The site on this DUF2853 family protein from Phyllobacteriaceae posed a problem of mixed chemistry. Its helices offered nonpolar side chains (Leu69, Ala70, Met73, Leu76, Ala77 and Leu92) among polar and charged ones such as Lys66, Glu72, Lys95 and Gln96. A binder had to cover the first group while accommodating the second.

Target sequence: MDDHLADIRRYDPTADAEAVERIVKYLGVALRNPRSVHIDPQESRQIARVRDKWCSGRLGCSDGEKCHLATEMAALAMDGDGEKRRVTFYYLVAKQLGRLEAL

Starting 69-residue minibinder: SEIYFELIQTNFETFPPEIALETGMKFFERFPEAGRAYLERAETAPLTPEVRERAAELREEAERRGLLQ

Computed backbone of the complex, before any changes:
């Protein structure tokens, strides 16, 4: 939990612990699986799931172009990390969309 | 066009300076028309001094990389 918040704060020092906790709760069992605790933004299937389930579904963003571009921007921001935490990626996408309050 | 402006703006407002510039440049290289539109709009937009500095740095680096043509 606190290691997710610390990782997110490397990108957004203002990140709120409650928002991070809500993302952790949403991701649930995926965070306990070594194959899904990280995300590969270059893998189109993983990104399609983020656009469809996270952006459109949970965050309620109906603008597909905005959802796509938000995932692109988050991926570019995290390009320097070797392993990219799924919680951090989901956080940055929500921040880009202005939808952190929807959590 | 508004989407691109909002996303670049959020990038400059959110990330530490080094990450913000490099991310903005990568986005510009991926979407060069959007990057040029951002810079044109930034000349007249009501930007905070910090974001204005980031936009100026983006313009300089884009010029060095030949993206402004």
């Amino acid at each position: 939990m606190d290691d997710h918040l610390a990782d997110i704060r490397r990108y957004d020092p203002t990140a709120d612990a409650e928002a991070v906790e809500r993302i952790v709760k949403y991701l649930g069992v995926a965070l306990r699986n070594p194959r899904s605790v990280h995300i590969d933004p270059q893998e189109s299937r993983q990104i399609a799931r983020v656009r469809d389930k996270w952006c459109s579904g949970r965050l309620g963003c109906s603008d597909g172009e905005k959802c796509h571009l938000a995932t692109e921007m988050a991926a570019l921001a995290m390009d320097g990390d070797g392993e990219k935490r799924r919680v951090t990626f989901y956080y940055l996408v929500a921040k880009q969309l202005g939808r952190l309050e929807a959590l | 066009s508004e989407i691109y402006f909002e996303l670049i703006q959020t990038n400059f407002e959110t990330f530490p300076p080094e990450i913000a510039l490099e991310t903005g440049m990568k986005f510009f290289e991926r979407f060069p028309e959007a990057g040029r539109a951002y810079l044109e709009r930034a000349e007249t937009a009501p930007l905070t001094p910090e974001v204005r500095e980031r936009a100026a740095e983006l313009r300089e680096e884009a010029e060095r990389r030949g993206l402004l043509q």

The binder met this surface with its first two helices and nearby loop residues. All structures were modeled, so every binding effect below is a prediction rather than a measurement.

## Design 1: positions 11, 16 and 27

The predicted affinity of the p.Asn11Asp, p.Pro16Tyr and p.Phe27Tyr variant sank far below that of the starting design. Binder Asn11 and Phe27 had rested on target Met73, with Phe27 also reaching Leu76, and Pro16 had met target Tyr11. The variant had no reliable placement. Added charge and polarity near Met73 may have been costly, but the changes could not be judged separately.

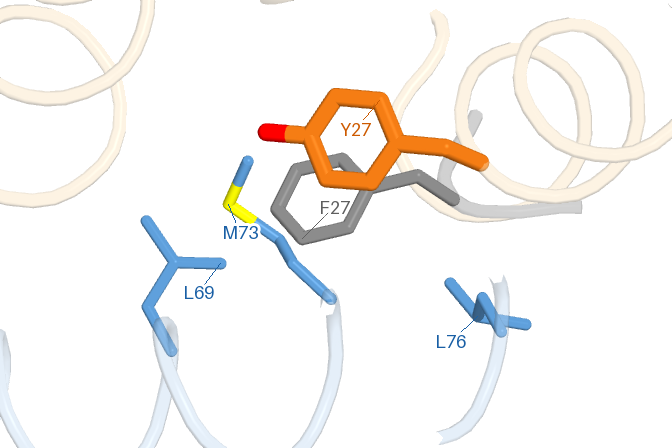
The p.Phe27Tyr change beside target Leu69, Met73 and Leu76, with the old side chain gray, the new one orange and target residues blue. Here and below, any dashes link polar atoms that lie close in one sampled model; only those that persist from model to model count as bonds in the text.

## Design 2: positions 3, 6 and 16

With p.Ile3His, p.Glu6Lys and p.Pro16Gln, the complex was expected to form much less readily. Binder His3 kept its predecessor's contacts and hydrogen-bonded to target Asp63, while Gln16 lay against target Pro13 instead of Tyr11. Binder Lys6 lost the salt bridge that Glu6 had made with target Lys66, and like-charge repulsion plausibly contributed.

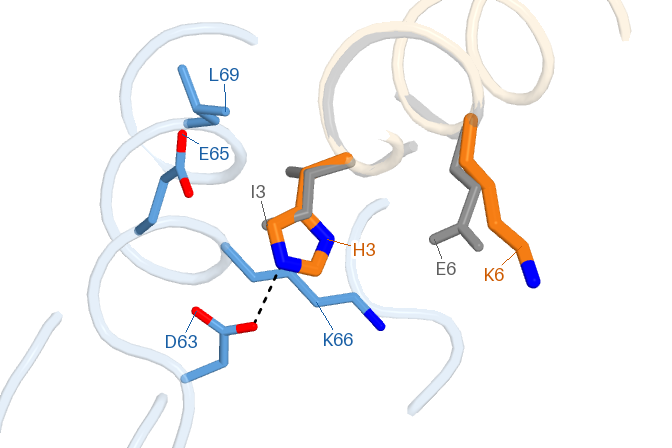
The p.Ile3His and p.Glu6Lys changes with target Asp63, Glu65, Lys66 and Leu69.

## Design 3: positions 4, 23 and 31

What p.Tyr4Glu, p.Thr23Ile and p.Phe31Pro did to modeled binding was weaken it greatly. Binder Tyr4 and Phe31 had both covered target Leu69, and Thr23 had sat against Met73, Leu76 and Ala77. No dependable complex emerged. Removing both aromatic rings from Leu69 was one possible cause.

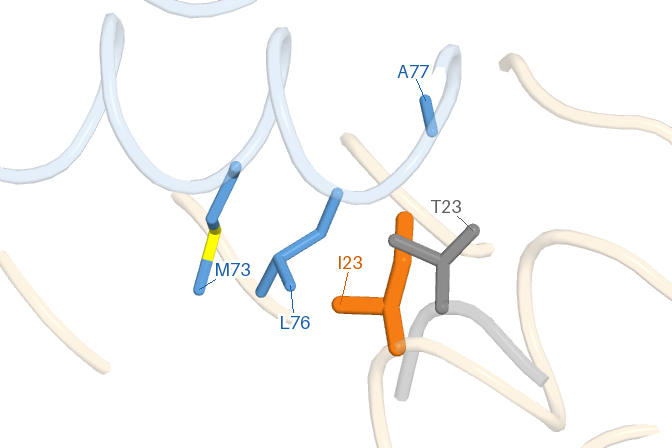
The p.Thr23Ile change with target Met73, Leu76 and Ala77.

## Design 4: position 7

The p.Leu7Asp variant's affinity was estimated to be far lower than the working design's. Leu7, in the binder's first helix, had nestled against target Leu69, Ala70 and Gln96, whereas the variant could not be positioned with confidence. Burying a carboxylate strips away its water, a cost this largely nonpolar patch probably could not repay.

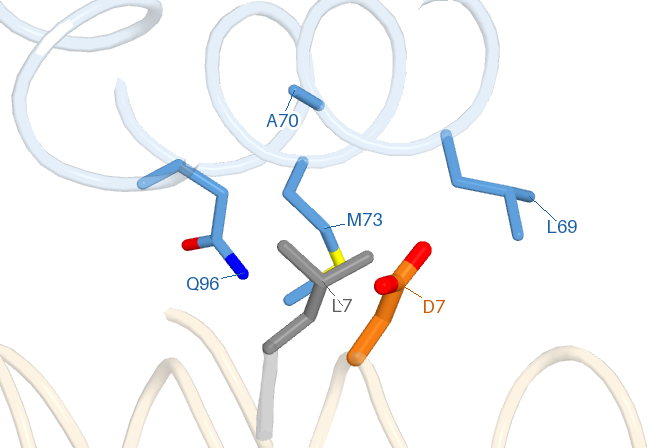
The p.Leu7Asp change with target Leu69, Ala70, Met73 and Gln96.

## Design 5: positions 6 and 27

For p.Glu6Arg with p.Phe27Glu, predicted affinity fell far below the working design's, and the binding arrangement was uncertain. One change put a positive charge where the binder had paired with target Lys66. The other replaced the ring covering target Met73 and Leu76 with an acid. Either mismatch could have been responsible.

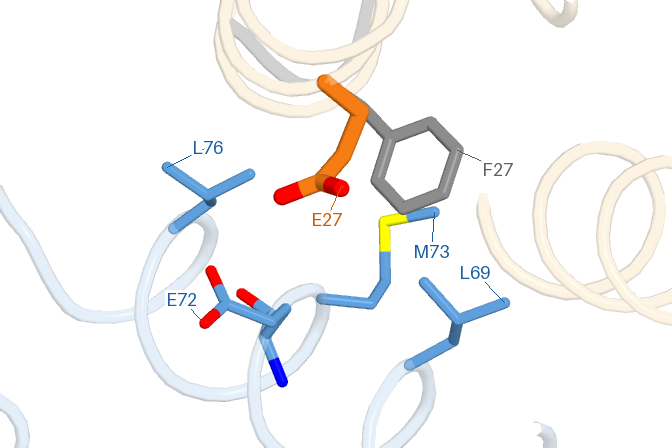
The p.Phe27Glu change, with the variant overlaid on the earlier design's pose, near target Leu69, Glu72, Met73 and Leu76.

## Design 6: positions 7, 11 and 19

Once the binder underwent p.Leu7Glu, p.Asn11Arg and p.Ile19Met, its complex was predicted to form far less readily. Binder Glu7 and Arg11 both hydrogen-bonded to target Gln96, and Met19 still touched target Tyr11. However, Glu7 no longer reached Ala70, and binder Thr10 left Gln96. The new polar bonds apparently did not make up for charges placed on a nonpolar surface.

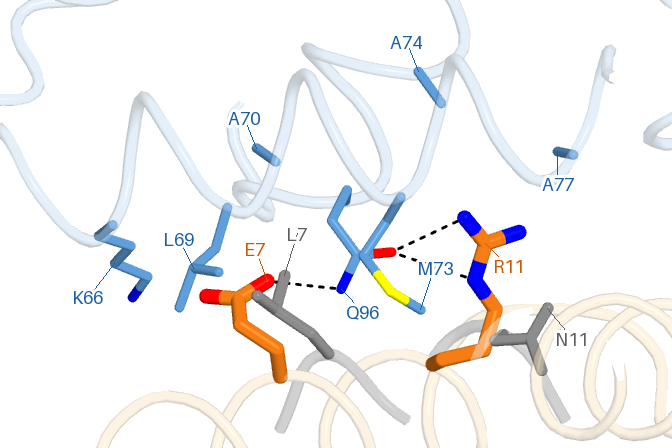
The p.Leu7Glu and p.Asn11Arg changes with target Lys66, Leu69, Ala70, Met73, Ala74, Ala77 and Gln96.

## Design 7: positions 14 and 23

The computed effect of p.Thr14Tyr with p.Thr23Phe was to weaken binding sharply. Binder Tyr14 gained a backbone hydrogen bond with target Lys95 but lost Asp12. Phe23 left the Met73, Leu76 and Ala77 patch and only grazed target Gln96, while binder Phe15 lost Tyr11 and Ala77. This suggested that the larger rings had forced the binder to reseat.

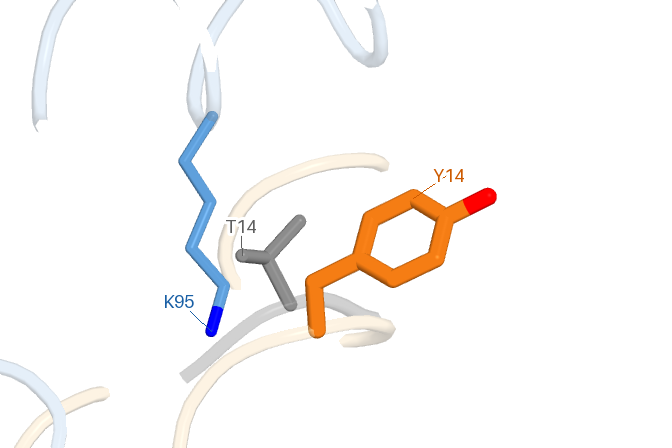
The p.Thr14Tyr change near target Lys95, with the old binder overlaid on the new pose.

## Design 8: positions 16, 23 and 31

The variant carrying p.Pro16Lys, p.Thr23Ile and p.Phe31Met had a much lower estimated affinity than the working design. Binder Lys16 traded target Tyr11 for Pro13, Ile23 retained only Ala77, and Met31 scarcely reached Leu69. Although isoleucine is more hydrophobic than threonine, it touched less of the patch, so shape may have mattered more.

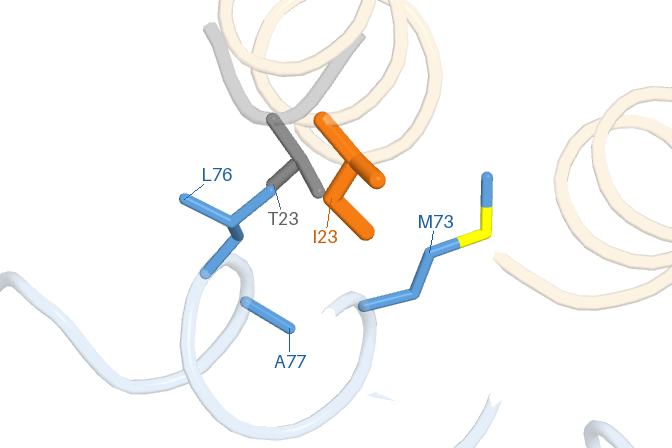
The p.Thr23Ile change beside target Met73, Leu76 and Ala77.

## Design 9: position 14

The p.Thr14Glu variant's predicted affinity rose above the working design's, and the change was carried forward. At the end of the binder's first helix, Glu14 left target Asp12 but stayed against Lys95 and formed a backbone hydrogen bond with it. Binder Leu7 and Lys26 gained hydrogen bonds with target Gln96 and Leu76, respectively, while Phe15 shifted from Tyr11 and Ala77 toward Lys95. Attraction between the acid and the lysine may have helped, although no salt bridge appeared.

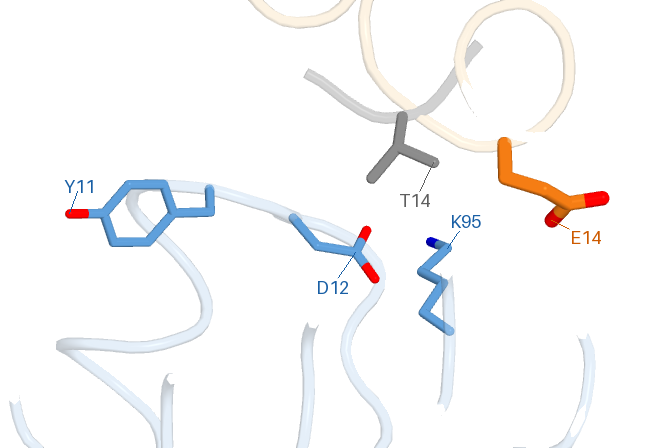
The p.Thr14Glu change with target Tyr11, Asp12 and Lys95.

## Design 10: position 11

After p.Asn11Ala, the complex was expected to form much less readily. Binder Asn11 had lain against target Met73, whereas Ala11 only brushed Met73 and Gln96. With the neighboring residues as they then stood, the shorter side chain probably left a gap.

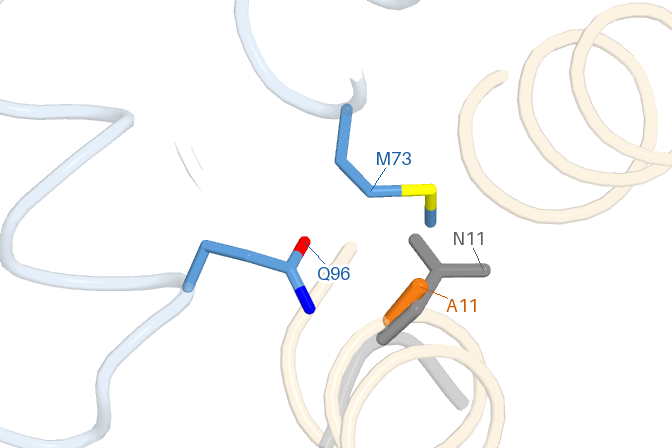
The p.Asn11Ala change with target Met73 and Gln96.

## Design 11: position 11

What p.Asn11Glu did to predicted binding was weaken it substantially. Binder Glu11 still touched target Met73, so the contacts alone did not explain the loss. An unpaired charge beside methionine was a plausible cost, consistent with the designs containing Asp11 and Arg11.

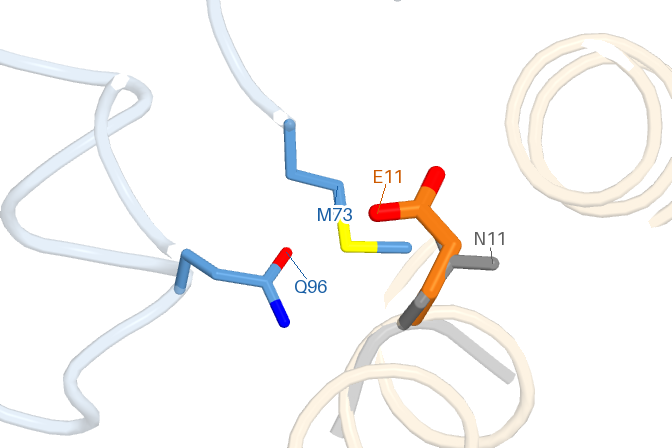
The p.Asn11Glu change with target Met73 and Gln96.

## Design 12: position 15

The affinity of the p.Phe15Gly variant was estimated to be far below the working design's. From the loop between the binder's first two helices, Phe15 had leaned on target Leu92 and Lys95. Gly15 kept only a faint contact with Lys95. Losing the ring probably both reduced nonpolar burial and loosened the loop.

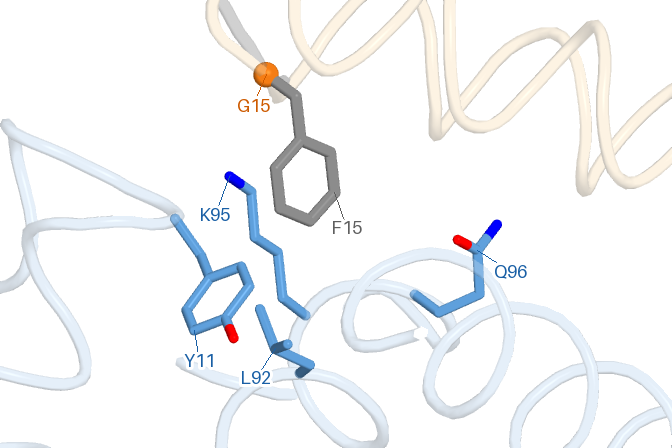
The p.Phe15Gly change with target Tyr11, Leu92, Lys95 and Gln96.

## Design 13: positions 19 and 68

With p.Ile19Arg and p.Leu68Ala, predicted affinity climbed above the working design's, and both changes were kept. Arg19, in the binder's second helix, preserved the contact with target Tyr11 and added a hydrogen bond to the backbone of Arg10. Arginine suits such a spot because its long stem can pack while its tip donates hydrogen bonds. Binder Lys26 also bonded to the backbone of target Asp79. Position 68 had no steady target contact before or after, making Arg19 the likelier contributor, though it was not tested alone.

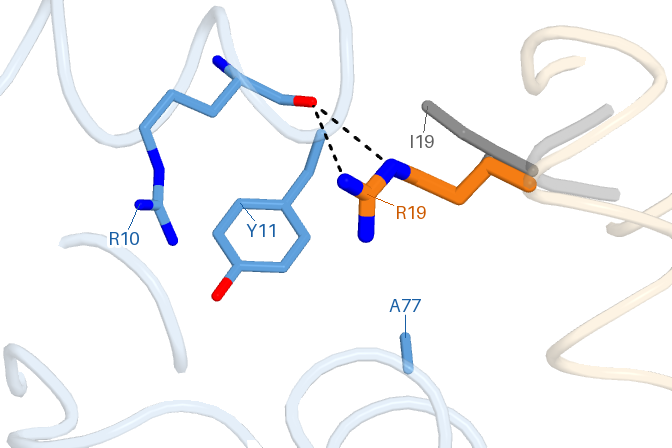
The p.Ile19Arg change with target Arg10, Tyr11 and Ala77.

## Design 14: position 14

When the binder underwent p.Glu14Thr, its modeled complex formed far less readily. The restored Thr14 kept both the packing and the backbone hydrogen bond with target Lys95, so the contacts did not account for the drop. Glutamate's advantage in this setting may have come from its charge.

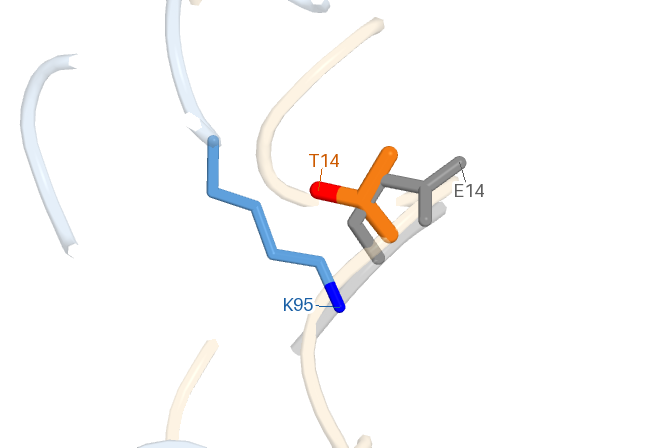
The p.Glu14Thr change beside target Lys95.

## Design 15: positions 10, 11 and 14

Together, p.Thr10Ile, p.Asn11Ala and p.Glu14Thr strengthened predicted binding, and this became the working design. Binder Thr10 had touched only target Gln96, while Ile10 also reached Lys95. Ala11 now rested on target Met73, Thr14 on Asp12 and Lys95, and Leu7 on Ala70. Binder Phe15 returned from Leu92 and Lys95 to Tyr11 and Ala77, and Arg19 lost its bond to target Arg10.

Ala11 and Thr14 had each been strongly unfavorable as single changes. Isoleucine may have reseated the helix so that the smaller residues fitted, but the gain could be assigned only to the combination.

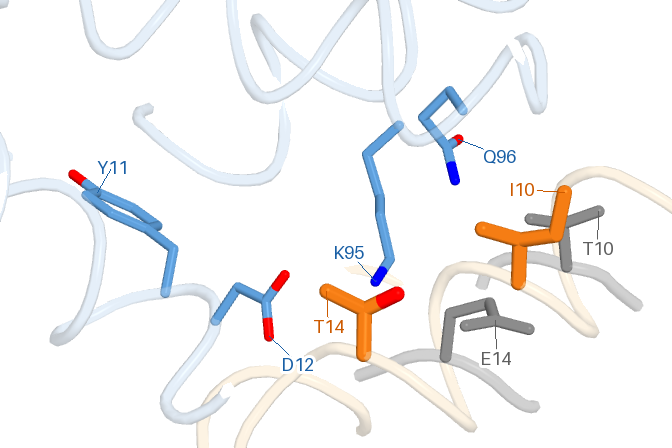
The p.Glu14Thr and p.Thr10Ile changes with target Tyr11, Asp12, Lys95 and Gln96.

## Design 16: position 14

The p.Thr14Val variant's estimated affinity was much lower than the working design's. Binder Val14 still met target Asp12 and Lys95, and Arg19 regained its bond to Arg10, but Leu7 lost Ala70, Ile10 lost Lys95 and Ala11 lost Met73. Valine has threonine's shape without its hydroxyl, suggesting that a polar group here helped seat the helix.

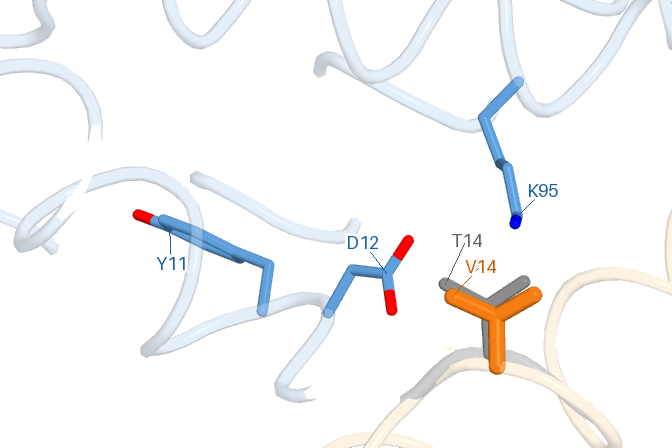
The p.Thr14Val change with target Tyr11, Asp12 and Lys95.

## Design 17: positions 10, 27 and 30

Predicted affinity for the p.Ile10Tyr, p.Phe27Asn and p.Arg30Tyr variant sank far below the working design's. Binder Ile10 had fitted against target Lys95 and Gln96, Phe27 had covered Met73 and Leu76, and Arg30 had formed a salt bridge with Glu72. The variant found no trustworthy placement, and crowding, lost nonpolar cover or the missing charge could each have contributed.

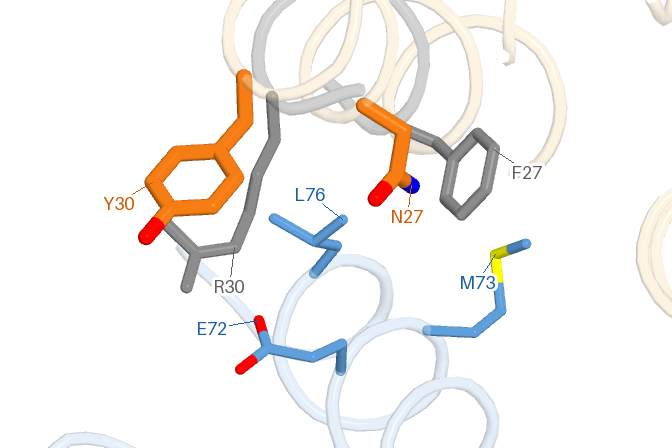
The p.Phe27Asn and p.Arg30Tyr changes, with the variant overlaid on the earlier design's pose, near target Glu72, Met73 and Leu76.

## Design 18: position 23

With p.Thr23Asp, the complex was predicted to form much less readily. Binder Thr23 had touched target Leu76 and Ala77, but Asp23 kept only Ala77. The first helix also shifted, parting binder Ile10 from Lys95 and Ala11 from Met73. The nonpolar patch probably accommodated a charge poorly.

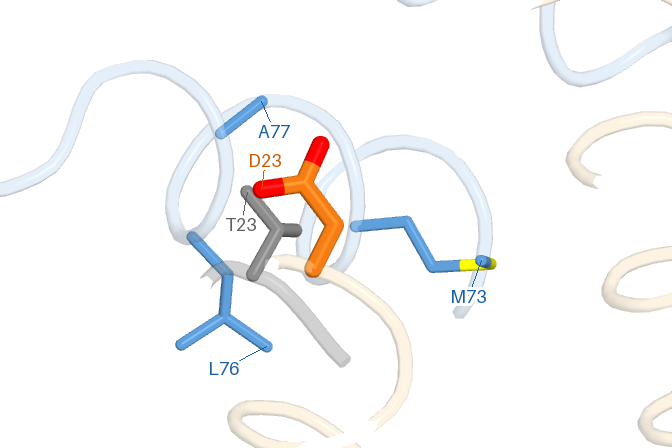
The p.Thr23Asp change with target Met73, Leu76 and Ala77.

## The resulting binder

Design 15 was the best overall, with a confidently modeled interface and predicted binding far stronger than at the start. It carried p.Thr10Ile, p.Asn11Ala, p.Ile19Arg and p.Leu68Ala, with position 14 back at threonine.

Final sequence: SEIYFELIQIAFETFPPERALETGMKFFERFPEAGRAYLERAETAPLTPEVRERAAELREEAERRGLAQ

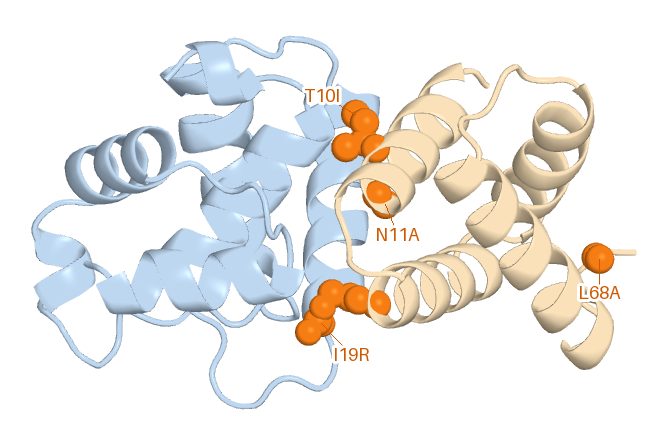
The whole final complex, with the target pale blue, the binder pale orange and side chains that differ from the start shown as orange spheres.

The predictions favored a nonpolar center: binder Leu7 against target Leu69 and Ala70, Phe15 against Tyr11 and Ala77, and Phe27 over Met73 and Leu76, although Phe27 was only changed in combinations. Small, neutral Thr23 suited Leu76 and Ala77. Ile10, Ala11 and Thr14 were favored as a set, with position 14 preferring a polar side chain beside target Lys95.

Around the edge, the best model paired binder Glu6 with target Lys66, Lys26 with Asp79 and Arg30 with Glu72. Binder Arg19 lay along Tyr11 and bonded to the backbone of Ala77, despite the like charge of target Arg10 nearby.

The predictions argued against acids at binder positions 7, 11 and 23 and against removing the ring at 15. On evidence from combined changes only, they also disfavored a positive charge at 6, bulk at 23 and polar replacements at 27.